The target is an Hpt domain-containing protein from Burkholderiales.

Target sequence: MSVPSPTSPPTAQLDAEALARLRELDPKGENQLIDRVLRAFESSALRLLPQLEAARASGDRAGVRHVAHTLKSSSASIGALALSQHCAKVEGLIRENSSEDLQAPLSALVAELDAVRAAIRTMLEPR

Starting minibinder sequence: PSVAELTEAALKIAREEARKGDSYLEKVNKLLSGATNREVAKIIVRLLYAVADDPELDVAVVLLAGFIFFKRSQ

This is the structural model for those sequences.
Amino acid sequence: MSVPSPTSPPTAQLDAEALARLRELDPKGENQLIDRVLRAFESSALRLLPQLEAARASGDRAGVRHVAHTLKSSSASIGALALSQHCAKVEGLIRENSSEDLQAPLSALVAELDAVRAAIRTMLEPR
Amino acid sequence: PSVAELTEAALKIAREEARKGDSYLEKVNKLLSGATNREVAKIIVRLLYAVADDPELDVAVVLLAGFIFFKRSQ
């Protein structure tokens, strides 16, 4: 059984096709597009996480939906497909006025976001 | 249209539509449908600079999702 070490920090896998598409837009790297997009996602996540937690704590379902909606699109753009799916799940539950408890889906969303941020940090490190 | 003109048009769309949901991805995709990959890359970078320190930074990242979808459609 080839199970990853349980002590390793979780790191997401960014979709290679999405990253390849970004690279094709800037194939010589003259605009540093991938770096800039990844840094923009990091900045967005840092701003959105406190908004999400505040909305979660206060029962502000519209605030939660807003953050999930924004992250769904931005995570897809960098190939964070699992995160995008978690965001879509949360957005859908709120849109359908489901009485389902959002705490487990939101915890999964936040955990995946943390894994995506770890992957980005690795990609942005020097050599 | 020039990279600068397309950038200004995209910024206008992003700021007007940021509060209305996801319709601006389609508008930006249509705006940039004739642009080359090189032009799109420059426009994205200019958008990111224009919205750095802006509370609407997420708008620029959402616009990048539209560019990726546009590329897939070709």

All structures and effects described here come from computational prediction, not from measurement.

The first variant changes binder Asp58, which lies in helix 4 and has no stable contact with the target, to Glu. Predicted binding is far better than that of the starting design. The pose shifts, and Glu58 hydrogen-bonds to target Ser43 and the Ser44 backbone and forms a salt bridge with Arg47. The extra methylene probably helps it place hydrogen bonds on this polar patch. This variant becomes the baseline.

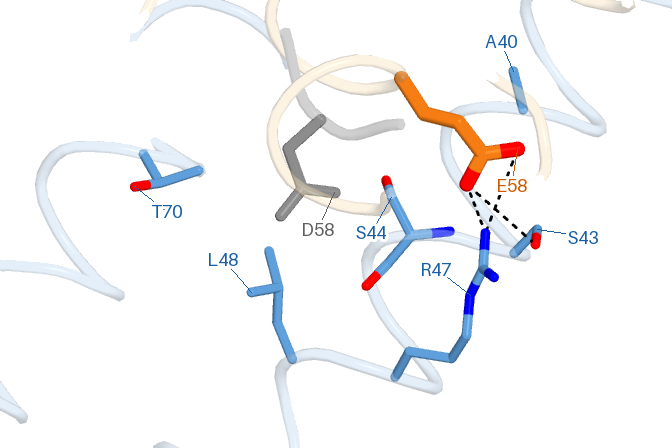
Asp58 to Glu beside target Ser43, Ser44 and Arg47, with the old side chain gray, the new one orange and target residues blue. Throughout, dashed lines are the polar contacts of just the one model drawn; some don't hold up in repeat predictions, and the text doesn't count them.

Binder Phe69, in helix 4 against target Arg21, Leu22, Leu25 and Leu33, changes to Ala. The change is predicted to be highly beneficial and is carried forward. Ala69 keeps all these neighbors except Leu33, and binder Asn37 gains a hydrogen bond to the backbone of target Glu24. Removing the ring may let the helices settle closer together.

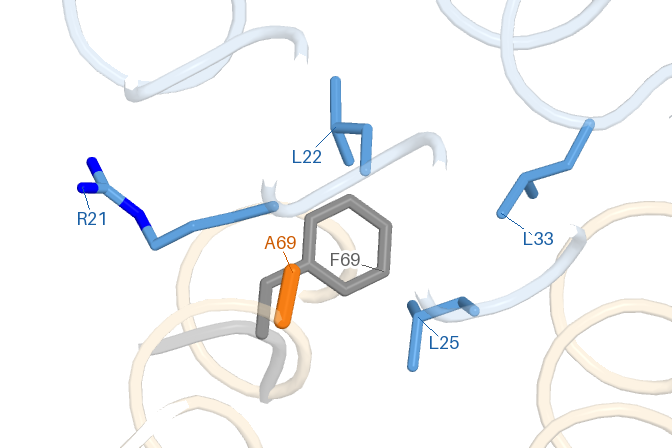
Phe69 to Ala beside target Arg21, Leu22, Leu25 and Leu33.

The next variant combines Arg38 to Glu and Tyr49 to Asp in helix 3 with Val62 to Ile and Phe70 to Ile in helix 4. In the baseline, Arg38 pairs with target Glu30, Tyr49 hydrogen-bonds to target Arg36, Val62 sits among target Val37, Ala40, Phe41 and Ser74, and Phe70 rests on target Arg21. Predicted binding is essentially unchanged, and the baseline stands. Both isoleucines keep the old contacts, while Asp49 forms a salt bridge with target Arg36, possibly offsetting the one lost at Glu30.

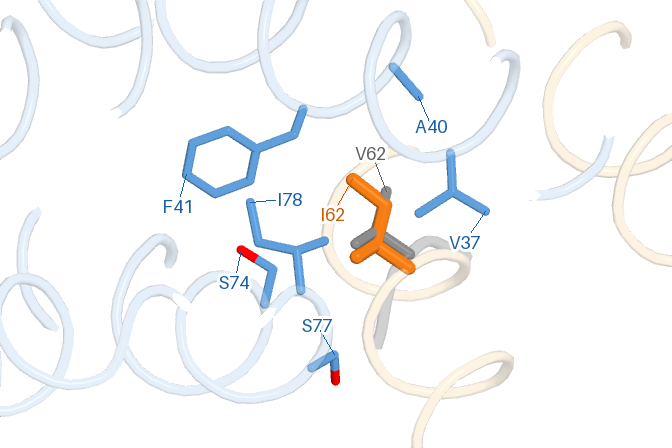
Val62 to Ile among target Val37, Ala40, Phe41 and Ser74.

Binder Lys42, which only grazes target Asn31 from helix 3, changes to Glu. The variant is expected to be indistinguishable from the baseline and is not kept. Glu42 is just as peripheral, which probably explains why reversing the charge matters little.

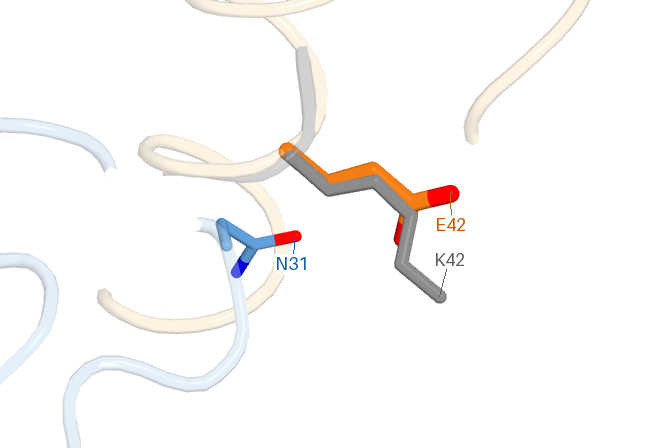
Lys42 to Glu near target Asn31.

Lys42 to Asn, Ala52 to Gln, Glu58 to Asn and Leu63 to Asn come together. Lys42 lies near target Asn31, the loop backbone at Ala52 bonds to target Arg47, Glu58 holds the polar patch, and Leu63 in helix 4 touches target Ser73. The binder is modelled to bind about as well as before, so the baseline stays. Asn58 retains only a hydrogen bond to target Ser44, while Asn42 and Asn63 add bonds to target Asn31 and Ser77, respectively. Either a short side chain at 58 suffices when it still bonds to that serine, or the other changes compensate.

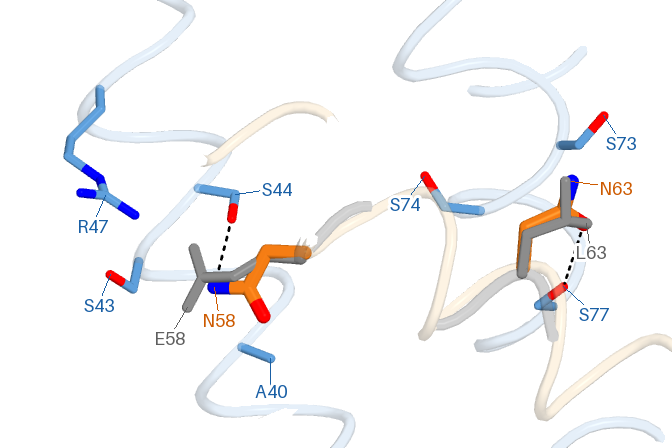
Glu58 to Asn and Leu63 to Asn, with target Ser44, Arg47, Ser73 and Ser77.

Another variant joins Arg38 to Asn, Ile44 to Tyr, Glu58 to Asp and Val62 to Ser. The old residues contact, respectively, the target's Glu30, Leu33, polar patch and hydrophobic surface around Phe41. Computed binding is much lower, and the changes are dropped. Asp58 keeps the salt bridge to target Arg47 but loses the serine hydrogen bonds, Ser62 touches only target Ala40, and Tyr44 extends to target Val37. The losses at 58 and 62 are plausible causes, though neither is isolated here.

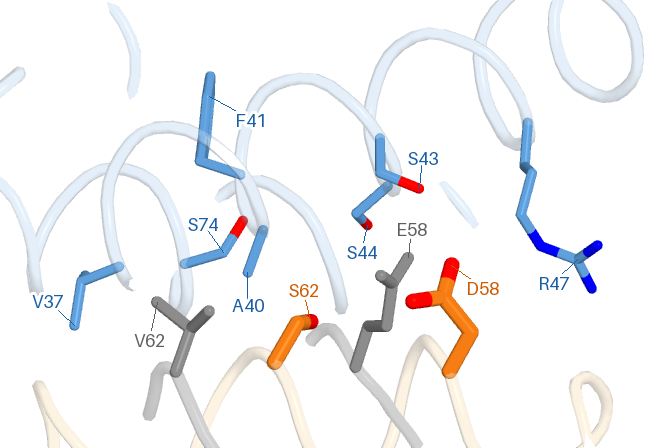
Val62 to Ser and Glu58 to Asp, with target Ala40, Phe41, Ser44 and Arg47.

Lys42 to Ser and Tyr49 to Asp, near target Asn31 and Arg36, accompany Val45 to His and Pro55 to Glu. Val45 in helix 3 touches target Asn31, Leu33 and Arg36, and Pro55 in helix 4 touches target Ser44 and Arg47. Predicted binding is on par with the baseline, which is retained. Asp49 and Glu55 form salt bridges with target Arg36 and Arg47, and His45 bonds to the target's Asn31 backbone but leaves Leu33. The new polar contacts may only repay the cost of displacing water.

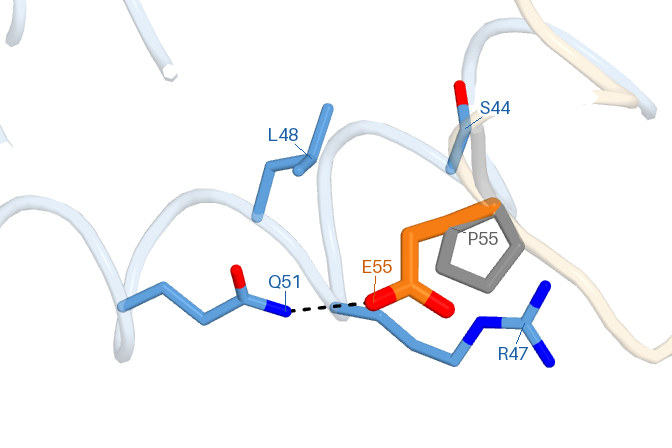
Pro55 to Glu beside target Ser44, Arg47, Leu48 and Gln51.

Lys42 to Leu, near target Asn31, is combined with Val59 to Lys, Ala65 to Tyr and Arg72 to Glu in helix 4. Val59 rests on target Thr70, Ala65 lightly contacts target Leu22, Leu25 and Val37, and Arg72 skims target Leu25. The set is predicted to be severely detrimental and is discarded. The binder cannot be placed reliably, so no contacts are available to explain the result. Crowding by Lys59 or Tyr65 is one possibility.

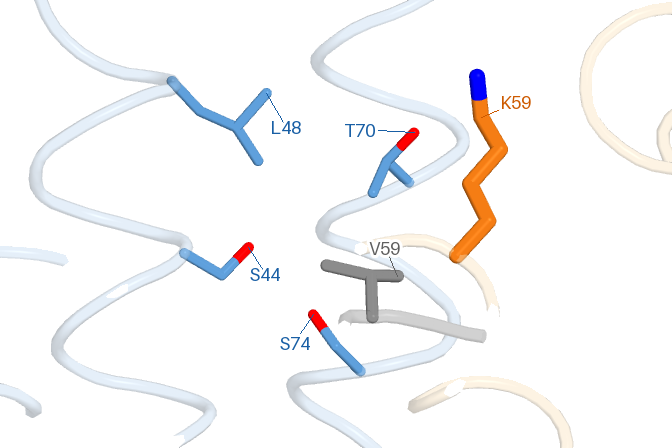
Val59 to Lys with target Ser44, Leu48, Thr70 and Ser74.

Binder Val40, which meets target Leu25 from helix 3, changes to Leu. The prediction is for little change in binding, and Val stays. Although larger, Leu40 makes only marginal contact with that leucine, suggesting that close packing here is dispensable.

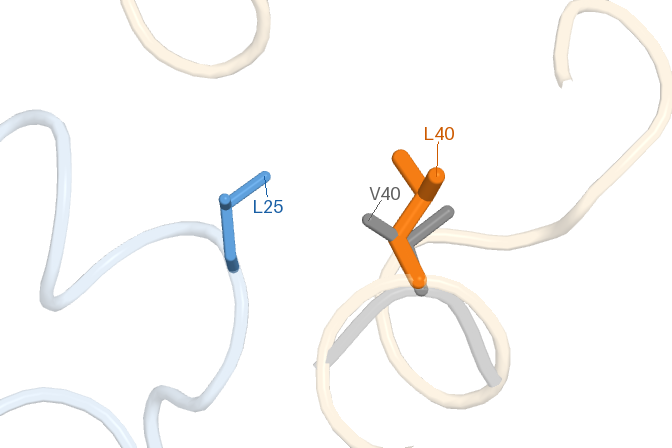
Val40 to Leu beside target Leu25.

Binder Arg38, the salt-bridge partner of target Glu30, changes to His. Modelled affinity is hard to distinguish from that of the baseline, which stands. His38 lies against target Glu30 and hydrogen-bonds to Asn31, so the charge pair appears replaceable.

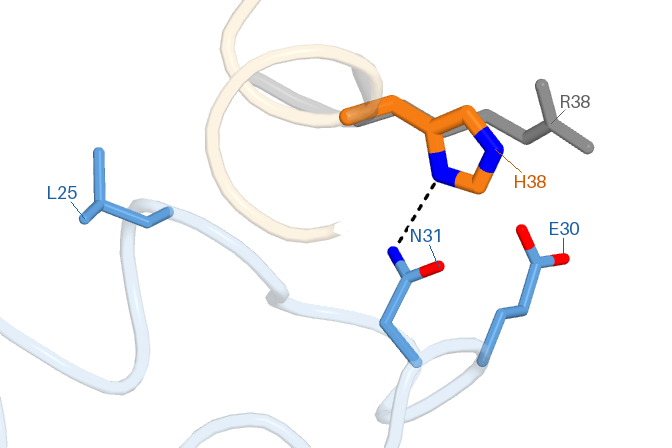
Arg38 to His near target Leu25, Glu30 and Asn31.

Binder Gly66, in helix 4 and just within reach of target Leu22 and Ser77, changes to Lys. The binder is expected to bind about as well as before, and Gly is retained. Lys66 lies along target Ser77, while binder Phe70 loses contact with target Arg21. The flexible chain seems to find room without a net gain.

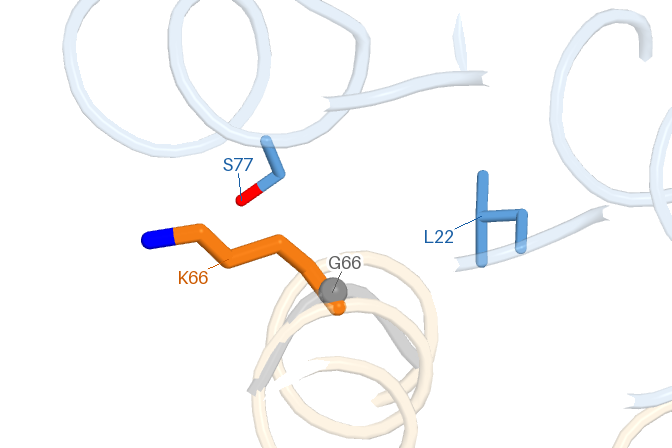
Gly66 to Lys near target Leu22 and Ser77.

Ala41 to Leu, Asp53 to Glu, Leu63 to Gln and Ala69 to Leu form the next variant. Ala41 in helix 3 fits against target Asp26, Asn31 and Leu33, and the loop backbone at Asp53 bonds to target Arg47. Leu63 touches target Ser73, and Ala69 meets target Arg21, Leu22 and Leu25. Predicted binding is much lower, and the baseline stays. Leu41 retains only target Leu33, Leu69 loses target Arg21, and Glu53 has no stable partner. Binder Asn37, Val40 and Ile44 also lose contacts, suggesting that one or both leucines wedge the helices apart, although no change is isolated.

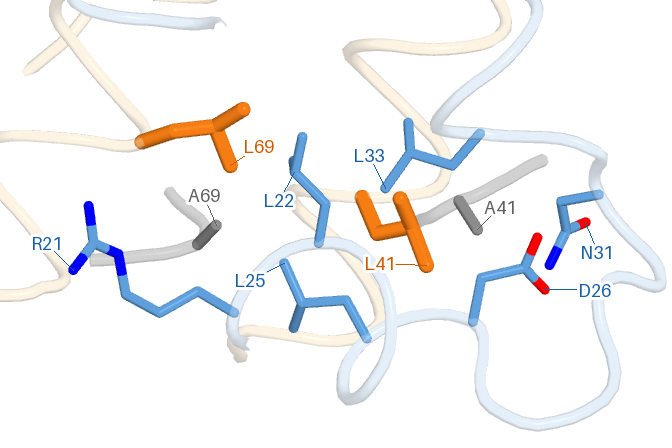
Ala41 to Leu and Ala69 to Leu, with target Arg21, Leu25, Asp26 and Leu33.

Arg38 to Ser, Tyr49 to Ser, Val59 to Ala and Leu63 to Ser replace residues that contact target Glu30, Arg36, Thr70 and Ser73, respectively. Predicted binding is improved, and this variant becomes the baseline. Ser63 hydrogen-bonds to target Ser73 and the Ser74 backbone, and its own backbone bonds to target Ser77. Ser49 keeps a bond to target Arg36, binder Asp22 gains one to target His69, and Ser38 and Ala59 make only glancing contact. Smaller side chains may let helix 4 approach the target's serine cluster, but the credit belongs to the set.

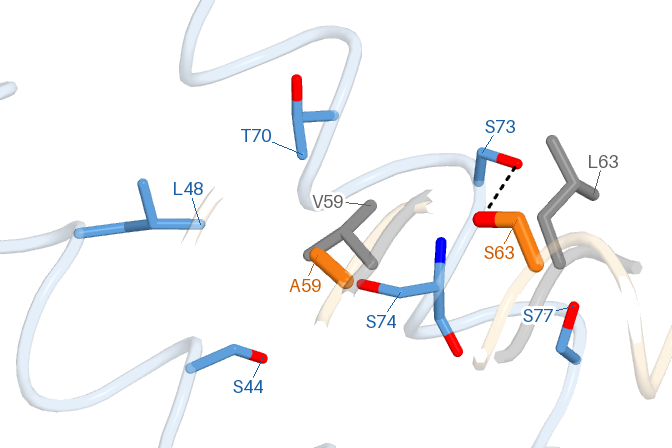
Leu63 to Ser and Val59 to Ala, with target Thr70, Ser73, Ser74 and Ser77.

Binder Arg19, in helix 1 and scarcely in contact with target His66, changes to His. The change is predicted to be neutral and is not kept. His19 is equally marginal, consistent with a position at the rim of the interface.

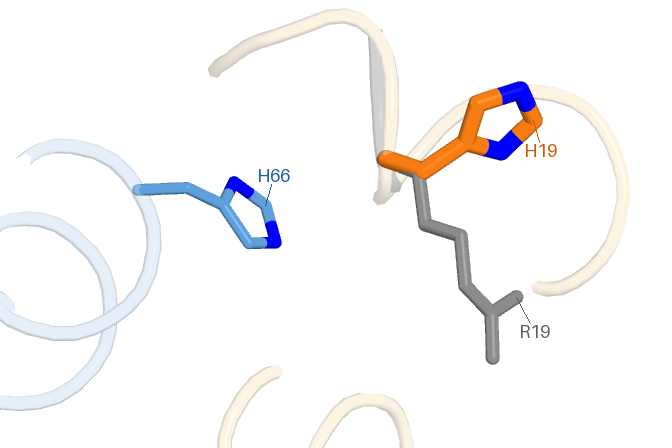
Arg19 to His near target His66.

Binder Glu58, which bonds to target Ser43 and Ser44 and pairs with Arg47, changes to Gln. Computed binding is essentially unchanged, and Glu stays. Gln58 hydrogen-bonds to target Ser43 and Arg47, suggesting that well-placed hydrogen bonds matter more here than charge.

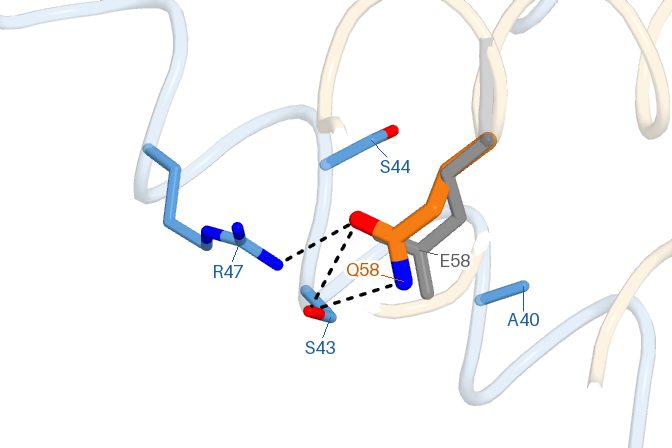
Glu58 to Gln beside target Ala40, Ser43, Ser44 and Arg47.

Asp22 to Glu, Lys42 to Met, Ser49 to Tyr and Glu58 to Gln are made together. Asp22 in helix 2 bonds to target His69, Lys42 grazes target Asn31, Ser49 bonds to target Arg36, and Glu58 occupies the polar patch. The variant is expected to be indistinguishable from the baseline and is not adopted. Gln58 keeps hydrogen bonds across the patch, whereas those from positions 22 and 49 disappear, which suggests that these two contribute little.

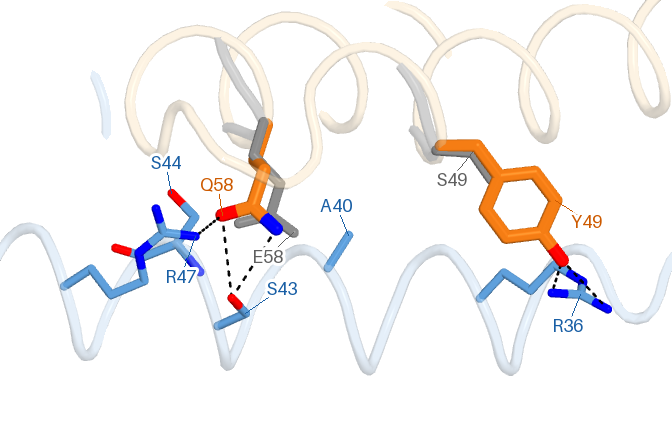
Glu58 to Gln and Ser49 to Tyr, with target Arg36, Ser43, Ser44 and Arg47.

The best design overall, predicted to bind far better than the start, carries Arg38 to Ser, Tyr49 to Ser, Asp58 to Glu, Val59 to Ala, Leu63 to Ser and Phe69 to Ala.

Its sequence: PSVAELTEAALKIAREEARKGDSYLEKVNKLLSGATNSEVAKIIVRLLSAVADDPELEAAVVSLAGFIAFKRSQ

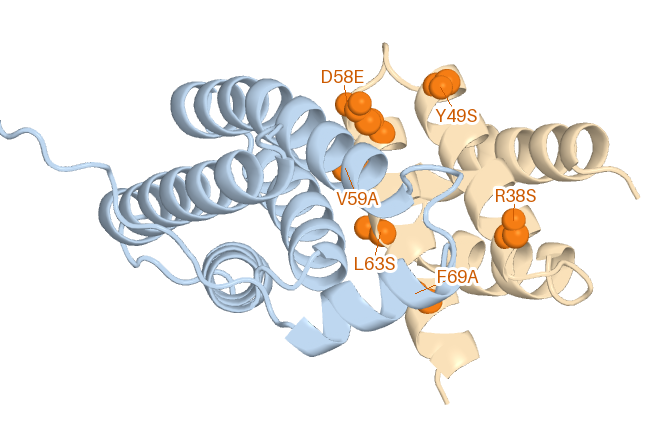
The whole final complex, with the target pale blue, the binder pale orange and side chains that differ from the start as orange spheres.

The predictions favor a binder that lays helices 3 and 4 closely against this target. The clearest preferences are Glu or Gln at binder position 58, hydrogen-bonding to the patch of target Ser43, Ser44 and Arg47, and a small Ala at 69, against target Arg21, Leu22 and Leu25. With less certainty, the combined changes support Val or Ile at 62 for target Val37, Ala40 and Phe41, Ala at 41 and 59, and a small polar residue such as Ser at 63 for target Ser73, Ser74 and Ser77. Binder Ile44, Val45 and Leu48 supply nonpolar packing along the target helix from Leu33 to Ala40.

Binder positions 19, 38, 42 and 49 tolerate substitution, and added salt bridges at 49 and 55 bring no predicted gain in the combinations tried. The predictions disfavor Asp at 58 and Phe at 69. Ser at 62 and bulkier residues at 41, 44, 59 or 65 also warrant caution, although each appears only alongside other changes.